Biochemist: The surface our nanobody covers is mainly a helical, partly hydrophobic patch on a gene transfer agent family protein from Paracoccaceae.

The target sequence is: MANKIKGDVTLTHGGRTYTLRLDMNALADFEGSTGRNALEVFAAERMSITDMRALLHAGLQSRHEGLTLREAGEILQSNMGALGEAIVAAFPEADAGNGAPAEKARR

The starting nanobody is: QVQLAESGGGLVQPGGSLRLSCSASGGLSDIYLLGWYRQAPGKQRELVASIGTYDPDRTNYADSVKGRFTISRDNVEKRVYLEMNNLKPEDTAVYYCNAKGLLSSYWGQGTQVTVSS

Predicted structure:
Amino acid sequence: MANKIKGDVTLTHGGRTYTLRLDMNALADFEGSTGRNALEVFAAERMSITDMRALLHAGLQSRHEGLTLREAGEILQSNMGALGEAIVAAFPEADAGNGAPAEKARR
Amino acid sequence: QVQLAESGGGLVQPGGSLRLSCSASGGLSDIYLLGWYRQAPGKQRELVASIGTYDPDRTNYADSVKGRFTISRDNVEKRVYLEMNNLKPEDTAVYYCNAKGLLSSYWGQGTQVTVSS
């Protein structure tokens, strides 16, 4: 029960269970690999699949050392919502309307 | 994908109550937040309340509605509810159901809530 407060999220794929944790090392790995600022990416209306995979890959390393980027991509297919949950668990401001849909209609 | 349909709006006197319901259909696999926004004429759309799709204890409320409104969801029926109590004229707005995902966000068509004597 208390472990969910720290942003741990359980994922399943291919009959296996994975622990996703978006801690500071995961964020640093994400920023290093993408050149993007993590908090700006979380505040955006949409996240690219490339960024999702990189973030998921970074977040799986603490409990699944050596899991590859390609494997993270396979896990992502059925766990996008769980990734979103991990972001909100780690960064509560992300769900307070920071990424509220701006009207993206034509101007 | 996701299609959202609101119901439960209407005309109510100050101090009254309403319950909004939103049904979701389609694939919700990338959706991590469900919620309600509102927009009064001439004002910007604002968050009213949100709830996590995986953790129902993850709720957030606008300060103006805390203690009066309660968001909840039904995982089996894929519905989200907004219980609105002690309604005030300033709650008058179109209320929109929202589903936020990493790939896309989705909006309902809106339901009018009018609080007037």
């Amino acid at each position: 029960m208390a472990n969910k407060i720290k942003g741990d999220v359980t994922l399943t794929h291919g009959g296996r269970t994975y622990t996703l944790r978006l801690d500071m090392n995961a964020l640093a790995d994400f920023e290093g690999s993408t050149g993007r600022n993590a908090l700006e990416v979380f505040a955006a209306e949409r996240m690219s699949i490339t960024d999702m995979r990189a973030l998921l890959h970074a977040g799986l390393q603490s409990r699944h050392e050596g899991l590859t980027l390609r494997e993270a991509g396979e896990i992502l297919q059925s766990n996008m919502g769980a990734l979103g949950e991990a972001i909100v668990a780690a960064f509560p401001e992300a769900d307070a309307g920071n990424g509220a849909p701006a009207e993206k209609a034509r101007r | 994908q996701v299609q959202l349909a609101e119901s439960g709006g209407g005309l109510v006197q100050p101090g009254g109550s309403l319950r909004l319901s939103c049904s979701a259909s389609g694939g919700l696999s990338d959706i991590y937040l469900l919620g309600w926004y509102r927009q009064a004429p001439g004002k910007q759309r604002e968050l009213v309340a949100s709830i996590g799709t995986y953790d129902p204890d993850r709720t957030n409320y606008a300060d103006s509605v805390k203690g009066r409104f309660t968001i909840s969801r039904d995982n089996v029926e894929k519905r989200v509810y907004l219980e609105m109590n002690n309604l005030k004229p300033e709650d008058t707005a179109v209320y929109y159901c929202n589903a936020k995902g990493l790939l896309s966000s989705y909006w309902g068509q809106g339901t009018q809530v009018t609080v007037s004597s």

Structural biologist: The structures and outcomes here all come from modelling, and none has been checked by experiment. Numbering runs sequentially along each chain, without an antibody scheme.

Biochemist: The first step pairs Ser29Phe in CDR1 with Leu103Phe in CDR3. Ser29 hydrogen bonds to the target's Gly81, backbone to backbone; Leu103 bonds to its Arg46 and lies against Met52 and Met80. Which design binds more strongly?

Structural biologist: The starting one, by prediction. The variant cannot be placed reliably, and either ring could be responsible.

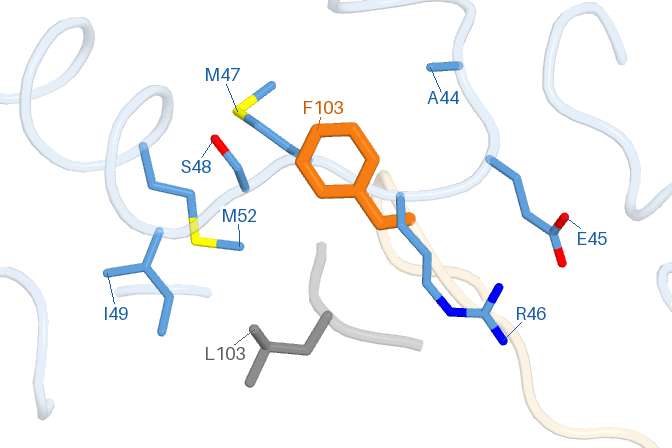
Leu103Phe, overlaid on the earlier pose, with the old side chain gray, the new one orange and target residues, including Arg46 and Met52, blue. In every panel, a dashed line is a polar contact in that particular model; the text counts only contacts that most of the models share.

Biochemist: Ser29Tyr alters that same CDR1 residue, alongside Gly101Gln at a CDR3 position without steady contact. True or false: binding weakens.

Structural biologist: True, as modelled, and the pose is uncertain. Both changes add bulk, but their effects cannot be separated.

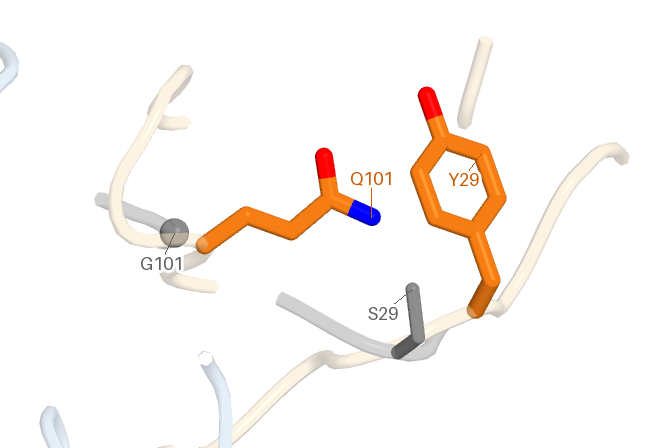
Ser29Tyr and Gly101Gln, with no target residue near enough to draw.

Biochemist: Leu33 in CDR1 just grazes the target's Asp95. Does Leu33Tyr damage binding?

Structural biologist: It does; predicted binding suffers. No dependable pose emerges, though I suspect the ring needs more room than this position offers.

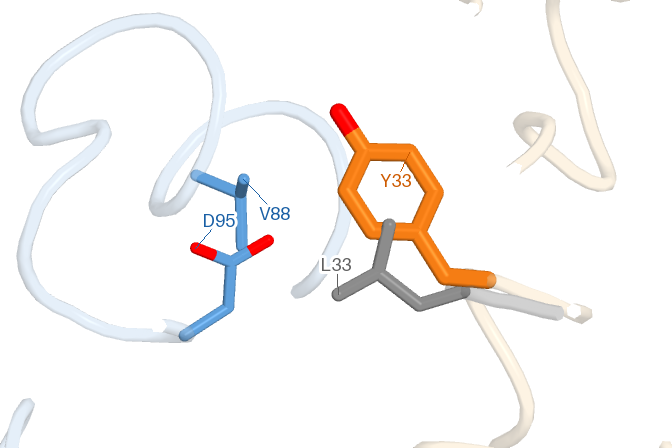
Leu33Tyr with target Val88 and Asp95.

Biochemist: Leu33Ala shrinks that residue, while Leu103Arg replaces the leucine lying on the target's Met52 and Met80. Does the pair improve or worsen binding?

Structural biologist: It improves computed binding and becomes the working design. Ala33 makes no steady contact. Arg103 loses the Arg46 bond but still rests on both methionines, presumably through its hydrocarbon stem, and the binder's Leu102 gains Ile87. Neither change can take sole credit.

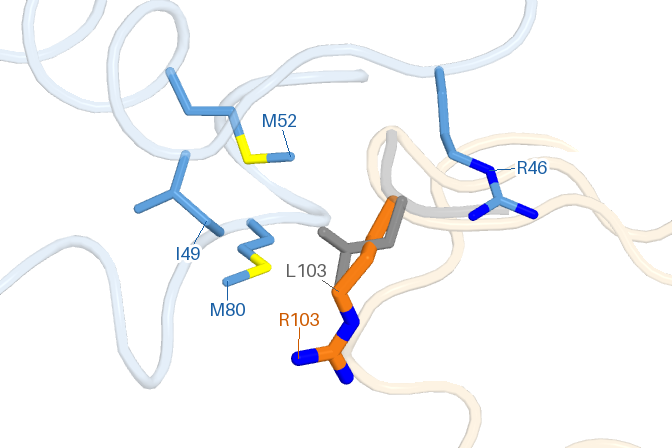
Leu103Arg with target Arg46, Ile49, Met52 and Met80.

Biochemist: Arg58 in CDR2 now forms a salt bridge with the target's Glu85 and leans on Val88. How does Arg58Tyr rank against the working design?

Structural biologist: The working design is predicted to bind more strongly. The variant's placement is unresolved, but tyrosine cannot supply the charge that pairs with Glu85, a likely cost.

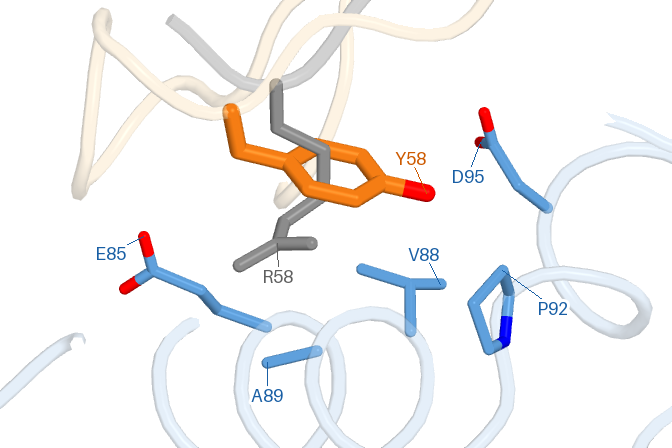
Arg58Tyr with target Glu85, Val88 and Ala89.

Biochemist: Take Ser29Tyr with Ser50Tyr and Gly52Ser in CDR2. Ser29 now only brushes the target's Gly81, Ser50 brushes Asp95, and Gly52 has no steady partner. True or false: this makes a weaker binder.

Structural biologist: True, in the prediction. All three side chains grow, but without a trustworthy pose I cannot locate the trouble.

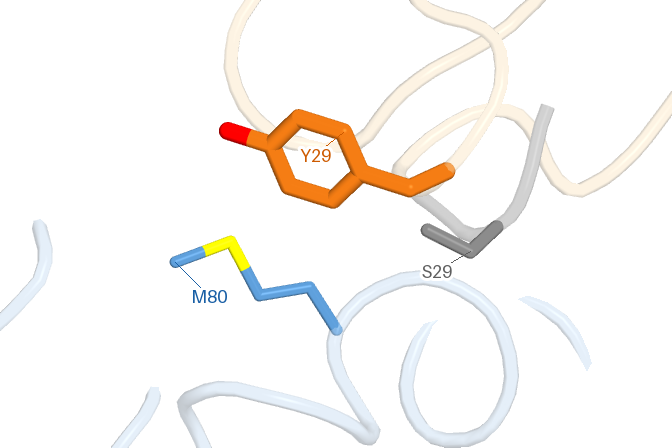
Ser29Tyr with target Met80.

Biochemist: Asp30 in CDR1 sits against the target's Met80. Assess whether Asp30Arg damages binding.

Structural biologist: It does; modelled binding suffers badly, and no clear pose is found. Length or reversed charge might matter, though the Met80 contact alone doesn't explain so large a loss.

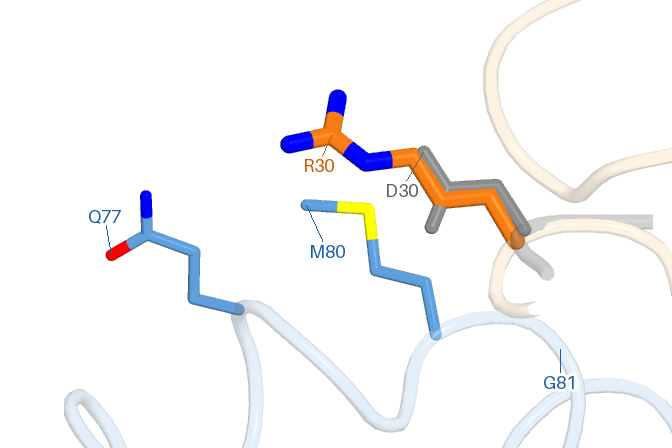
Asp30Arg with target Gln77, Met80 and Gly81.

Biochemist: What about Ser50Tyr alone, replacing the serine at the edge of the target's Asp95? Better or worse?

Structural biologist: Worse, by prediction, with an uncertain pose. This change is enough to hurt without its earlier companions, perhaps by crowding the target's loop.

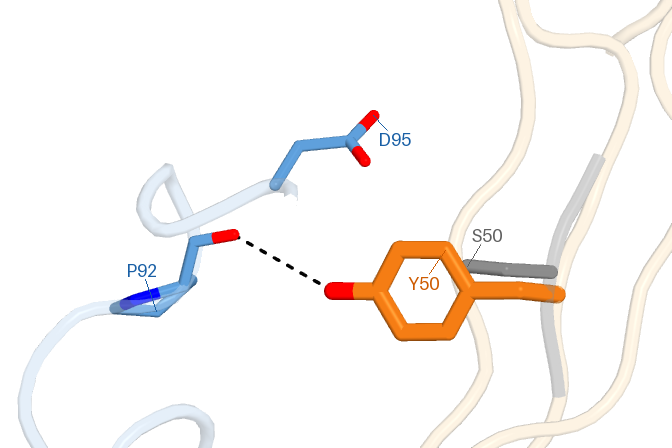
Ser50Tyr with target Pro92 and Asp95.

Biochemist: Tyr54 in CDR2 covers the target's Gly81, Ala82 and Glu85, and hydrogen bonds to the Ala82 backbone. Rank Tyr54Phe against the working design.

Structural biologist: The working design comes out stronger in the model, and the variant has no reliable placement. Only the hydroxyl is removed, so its hydrogen bond probably helps seat the ring.

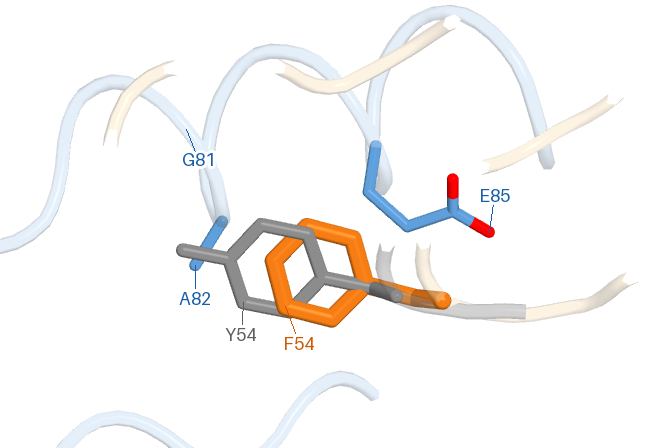
Tyr54Phe with target Gly81, Ala82 and Glu85.

Biochemist: Next door, the binder's Asp55 lies close to the target's Glu85. True or false: Asp55Asn weakens binding.

Structural biologist: False; it is predicted to strengthen it, and we carry it forward. Asn55 makes only glancing contact with Glu85, so the gain likely comes from removing repulsion between negative charges while keeping the side chain's shape.

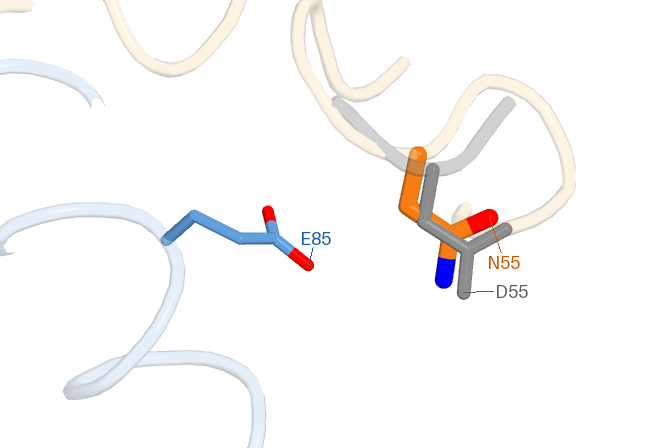
Asp55Asn with target Glu85.

Biochemist: Asn55Arg replaces that glancing asparagine, and Lys100Val replaces a CDR3 lysine salt-bridged to the target's Asp95. Do they damage binding?

Structural biologist: They do; computed binding drops. Arg55 and Tyr32 pick up packing against Glu85, but Val100 has no steady partner. The pose shifts, bringing the binder's Arg103 near the like-charged Arg46, while its Asp30 loses Met80, Asn60 its bond to Asp95, and Leu102 its bond to Met47. The missing salt bridge is a plausible cause, though not isolated.

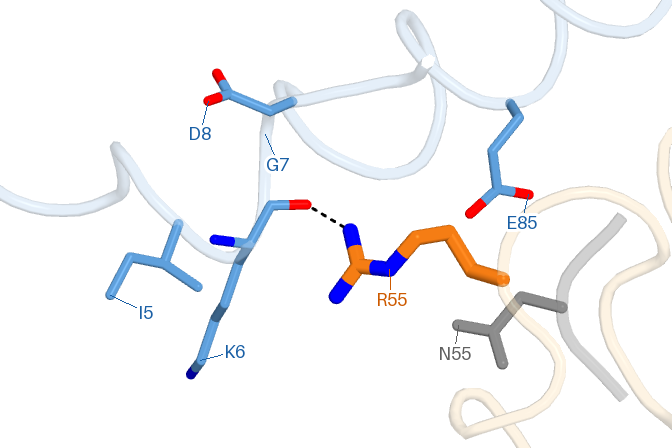
Asn55Arg with target Lys6, Asp8 and Glu85.

Biochemist: Consider Ala33Ser, Thr53Ala and Leu102Met. Ala33 and CDR2's Thr53 lack steady contacts. Leu102 in CDR3 bonds to the target's Met47 backbone and nestles among Met47, Met52, Leu83, Gly84 and Ile87. Does binding improve or worsen?

Structural biologist: It improves in the model, and all three join the working design. Ser33 still has no steady partner, Ala53's backbone bonds to Glu85, and Met102 lies on Met52, Met80 and Gly84. The binder's Ser29 gains Ser78, Tyr32 gains Glu85, and Tyr54 trades packing on Glu85 for Val9, while Asn60 loses Asp95 and Arg103 loses Met52. Flexible methionine may suit this hydrophobic patch, but the credit belongs to the set.

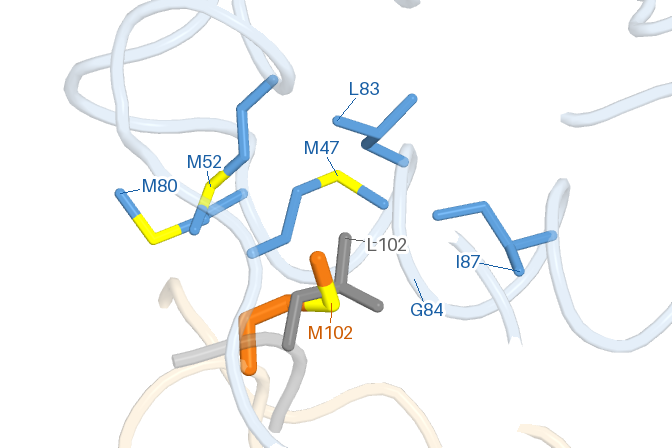
Leu102Met with target Met47, Met52, Met80 and Gly84.

Biochemist: Ser29 now touches the target's Ser78 and bonds to the Met80 and Gly81 backbone. Tyr32, also in CDR1, spans Gly81, Gly84, Glu85 and Val88. How does Ser29Asn with Tyr32Lys rank?

Structural biologist: The working design is predicted to bind far more strongly. Asn29 bonds to the Gln77 and Gly81 backbone, but loses Ser78 and Met80. Lys32 misses Val88, the pose moves, and Tyr54 leaves Val9. Glycines expose a flat stretch of helix, which a ring may cover better than lysine, although either change could be at fault.

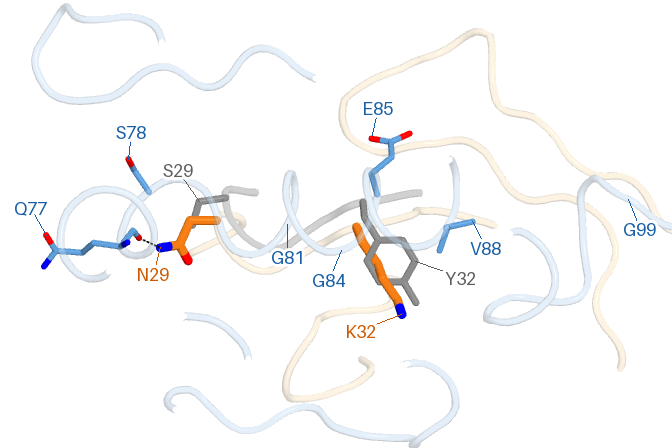
Tyr32Lys and Ser29Asn with target Gln77, Gly81, Gly84, Glu85 and Val88.

Biochemist: Tyr54 now lies on the target's Val9, Gly81 and Ala82, its backbone bonded to Glu85. True or false: Tyr54Phe weakens binding in this setting.

Structural biologist: True, and the predicted loss is large. Phe54 touches Gly81, Ala82 and Glu85 but not Val9. The binder shifts, Ser29 leaves Ser78, and the backbone bonds from positions 53 to 55 to Glu85 disappear. The hydroxyl seems to help position the whole loop.

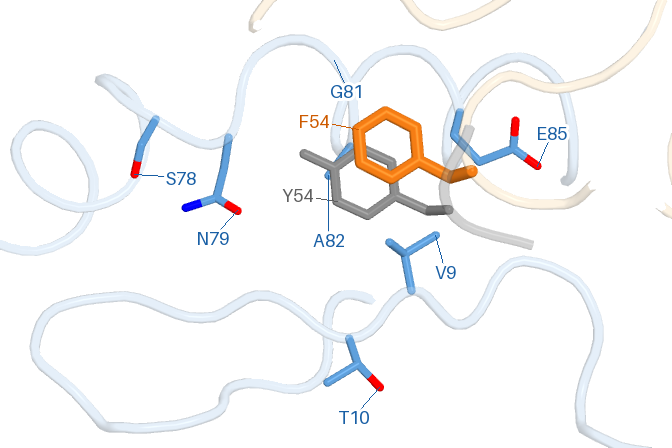
Tyr54Phe with target Val9, Asn79, Ala82 and Glu85.

Biochemist: Now Ser29Gly, Ile31Val and Arg103Lys. Ser29 holds the target's Ser78, Met80 and Gly81, CDR1's Ile31 skims Gly81, and Arg103 rests on Ile49 and Met80. Is binding damaged?

Structural biologist: It is, according to the model. Gly29 keeps only the Gly81 bond, Val31 still skims Gly81, and Lys103 keeps Met80 and exchanges Ile49 for a backbone bond to Arg46. The pose shifts, with Tyr54 moving from Val9 to Glu85. Trimming these side chains may collectively loosen the fit.

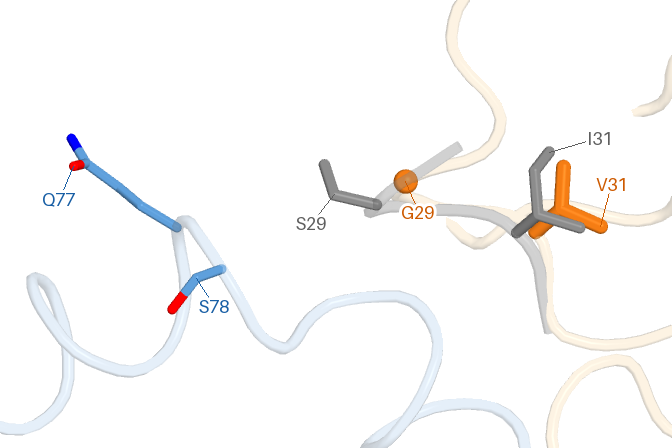
Ser29Gly and Ile31Val with target Gln77 and Ser78.

Biochemist: The binder's Ala53 bonds through its backbone to the target's Glu85. Does Ala53Arg improve or worsen binding?

Structural biologist: It improves predicted binding, so we keep it. The backbone bond persists, and Tyr54 gains the target's Leu11. Positive charge near Glu85 may help, but no new salt bridge appears, so the contacts explain this only partly.

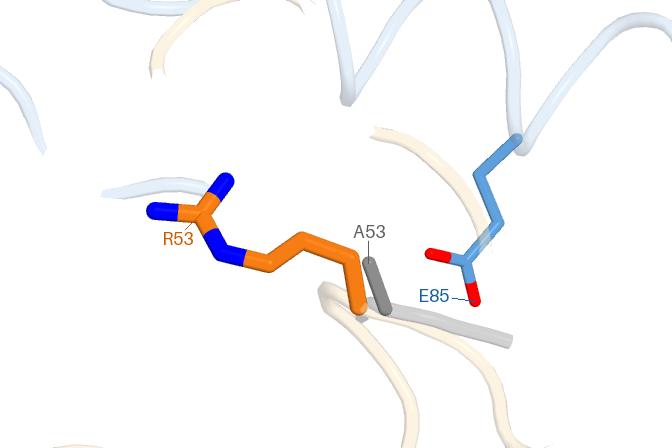
Ala53Arg with target Glu85.

Biochemist: Rank Tyr32Phe, Lys100Leu and Met102Phe together. Tyr32 covers the target's helix from Gly81 to Val88, Lys100 pairs with Asp95 and touches Gly97, and Met102 lies on Met52, Met80 and Gly84.

Structural biologist: The working design is far stronger by prediction, and the variant has no credible pose. It gives up a hydroxyl, a salt bridge and a flexible side chain at once, so the blame cannot be assigned.

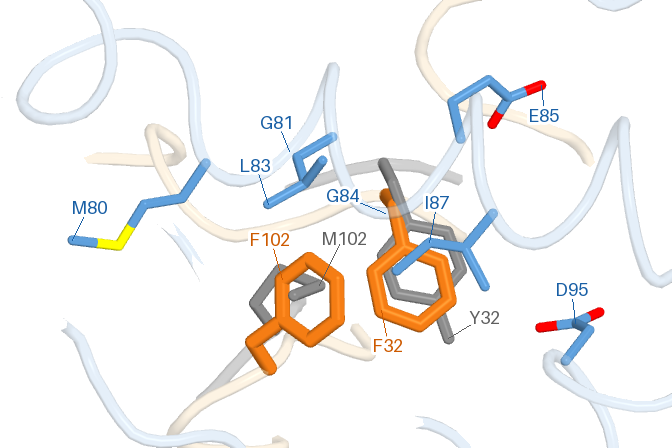
Met102Phe and Tyr32Phe with target Met80, Gly84, Glu85 and Asp95.

Biochemist: Which design is best overall?

Structural biologist: The one carrying Leu33Ser, Thr53Arg, Asp55Asn, Leu102Met and Leu103Arg relative to the start. It is predicted to bind far better than the starting nanobody, with a confidently modelled interface.

Its sequence is: QVQLAESGGGLVQPGGSLRLSCSASGGLSDIYSLGWYRQAPGKQRELVASIGRYNPDRTNYADSVKGRFTISRDNVEKRVYLEMNNLKPEDTAVYYCNAKGMRSSYWGQGTQVTVSS

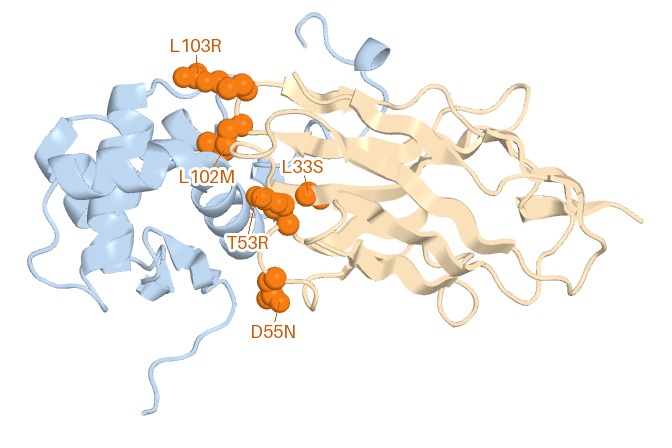
The final complex, with the target pale blue, the binder pale orange and side chains that differ from the start as orange spheres.

Biochemist: So what does this target want from a binder?

Structural biologist: The predictions favor close coverage of its helix around Met80 to Val88. In the binder's CDR1, that means Ser29 bonding to the backbone, Asp30 against Met80 and Tyr32 lying over the glycines. In CDR2, Tyr54 needs its hydroxyl, which finally bonds to the target's Asn79 while the residue reaches Val9 and Leu11. Glu85 takes backbone bonds from positions 53 to 55 and a salt bridge from Arg58, with arginine favored at 53 and neutral asparagine at 55.

In CDR3, the long, flexible Met102 and Arg103 meet the target's methionine patch and Lys100 pairs with Asp95, though these preferences rest on combined changes. Framework Tyr37 and Trp107 add contacts with the target's Asn98 and Pro101.

The predictions argue against tyrosine at binder positions 33, 50 or 58, arginine at 30, phenylalanine at 54 and a negative charge at 55. Replacing Ser29 or Lys100 also looks unfavorable, but only in company with other changes.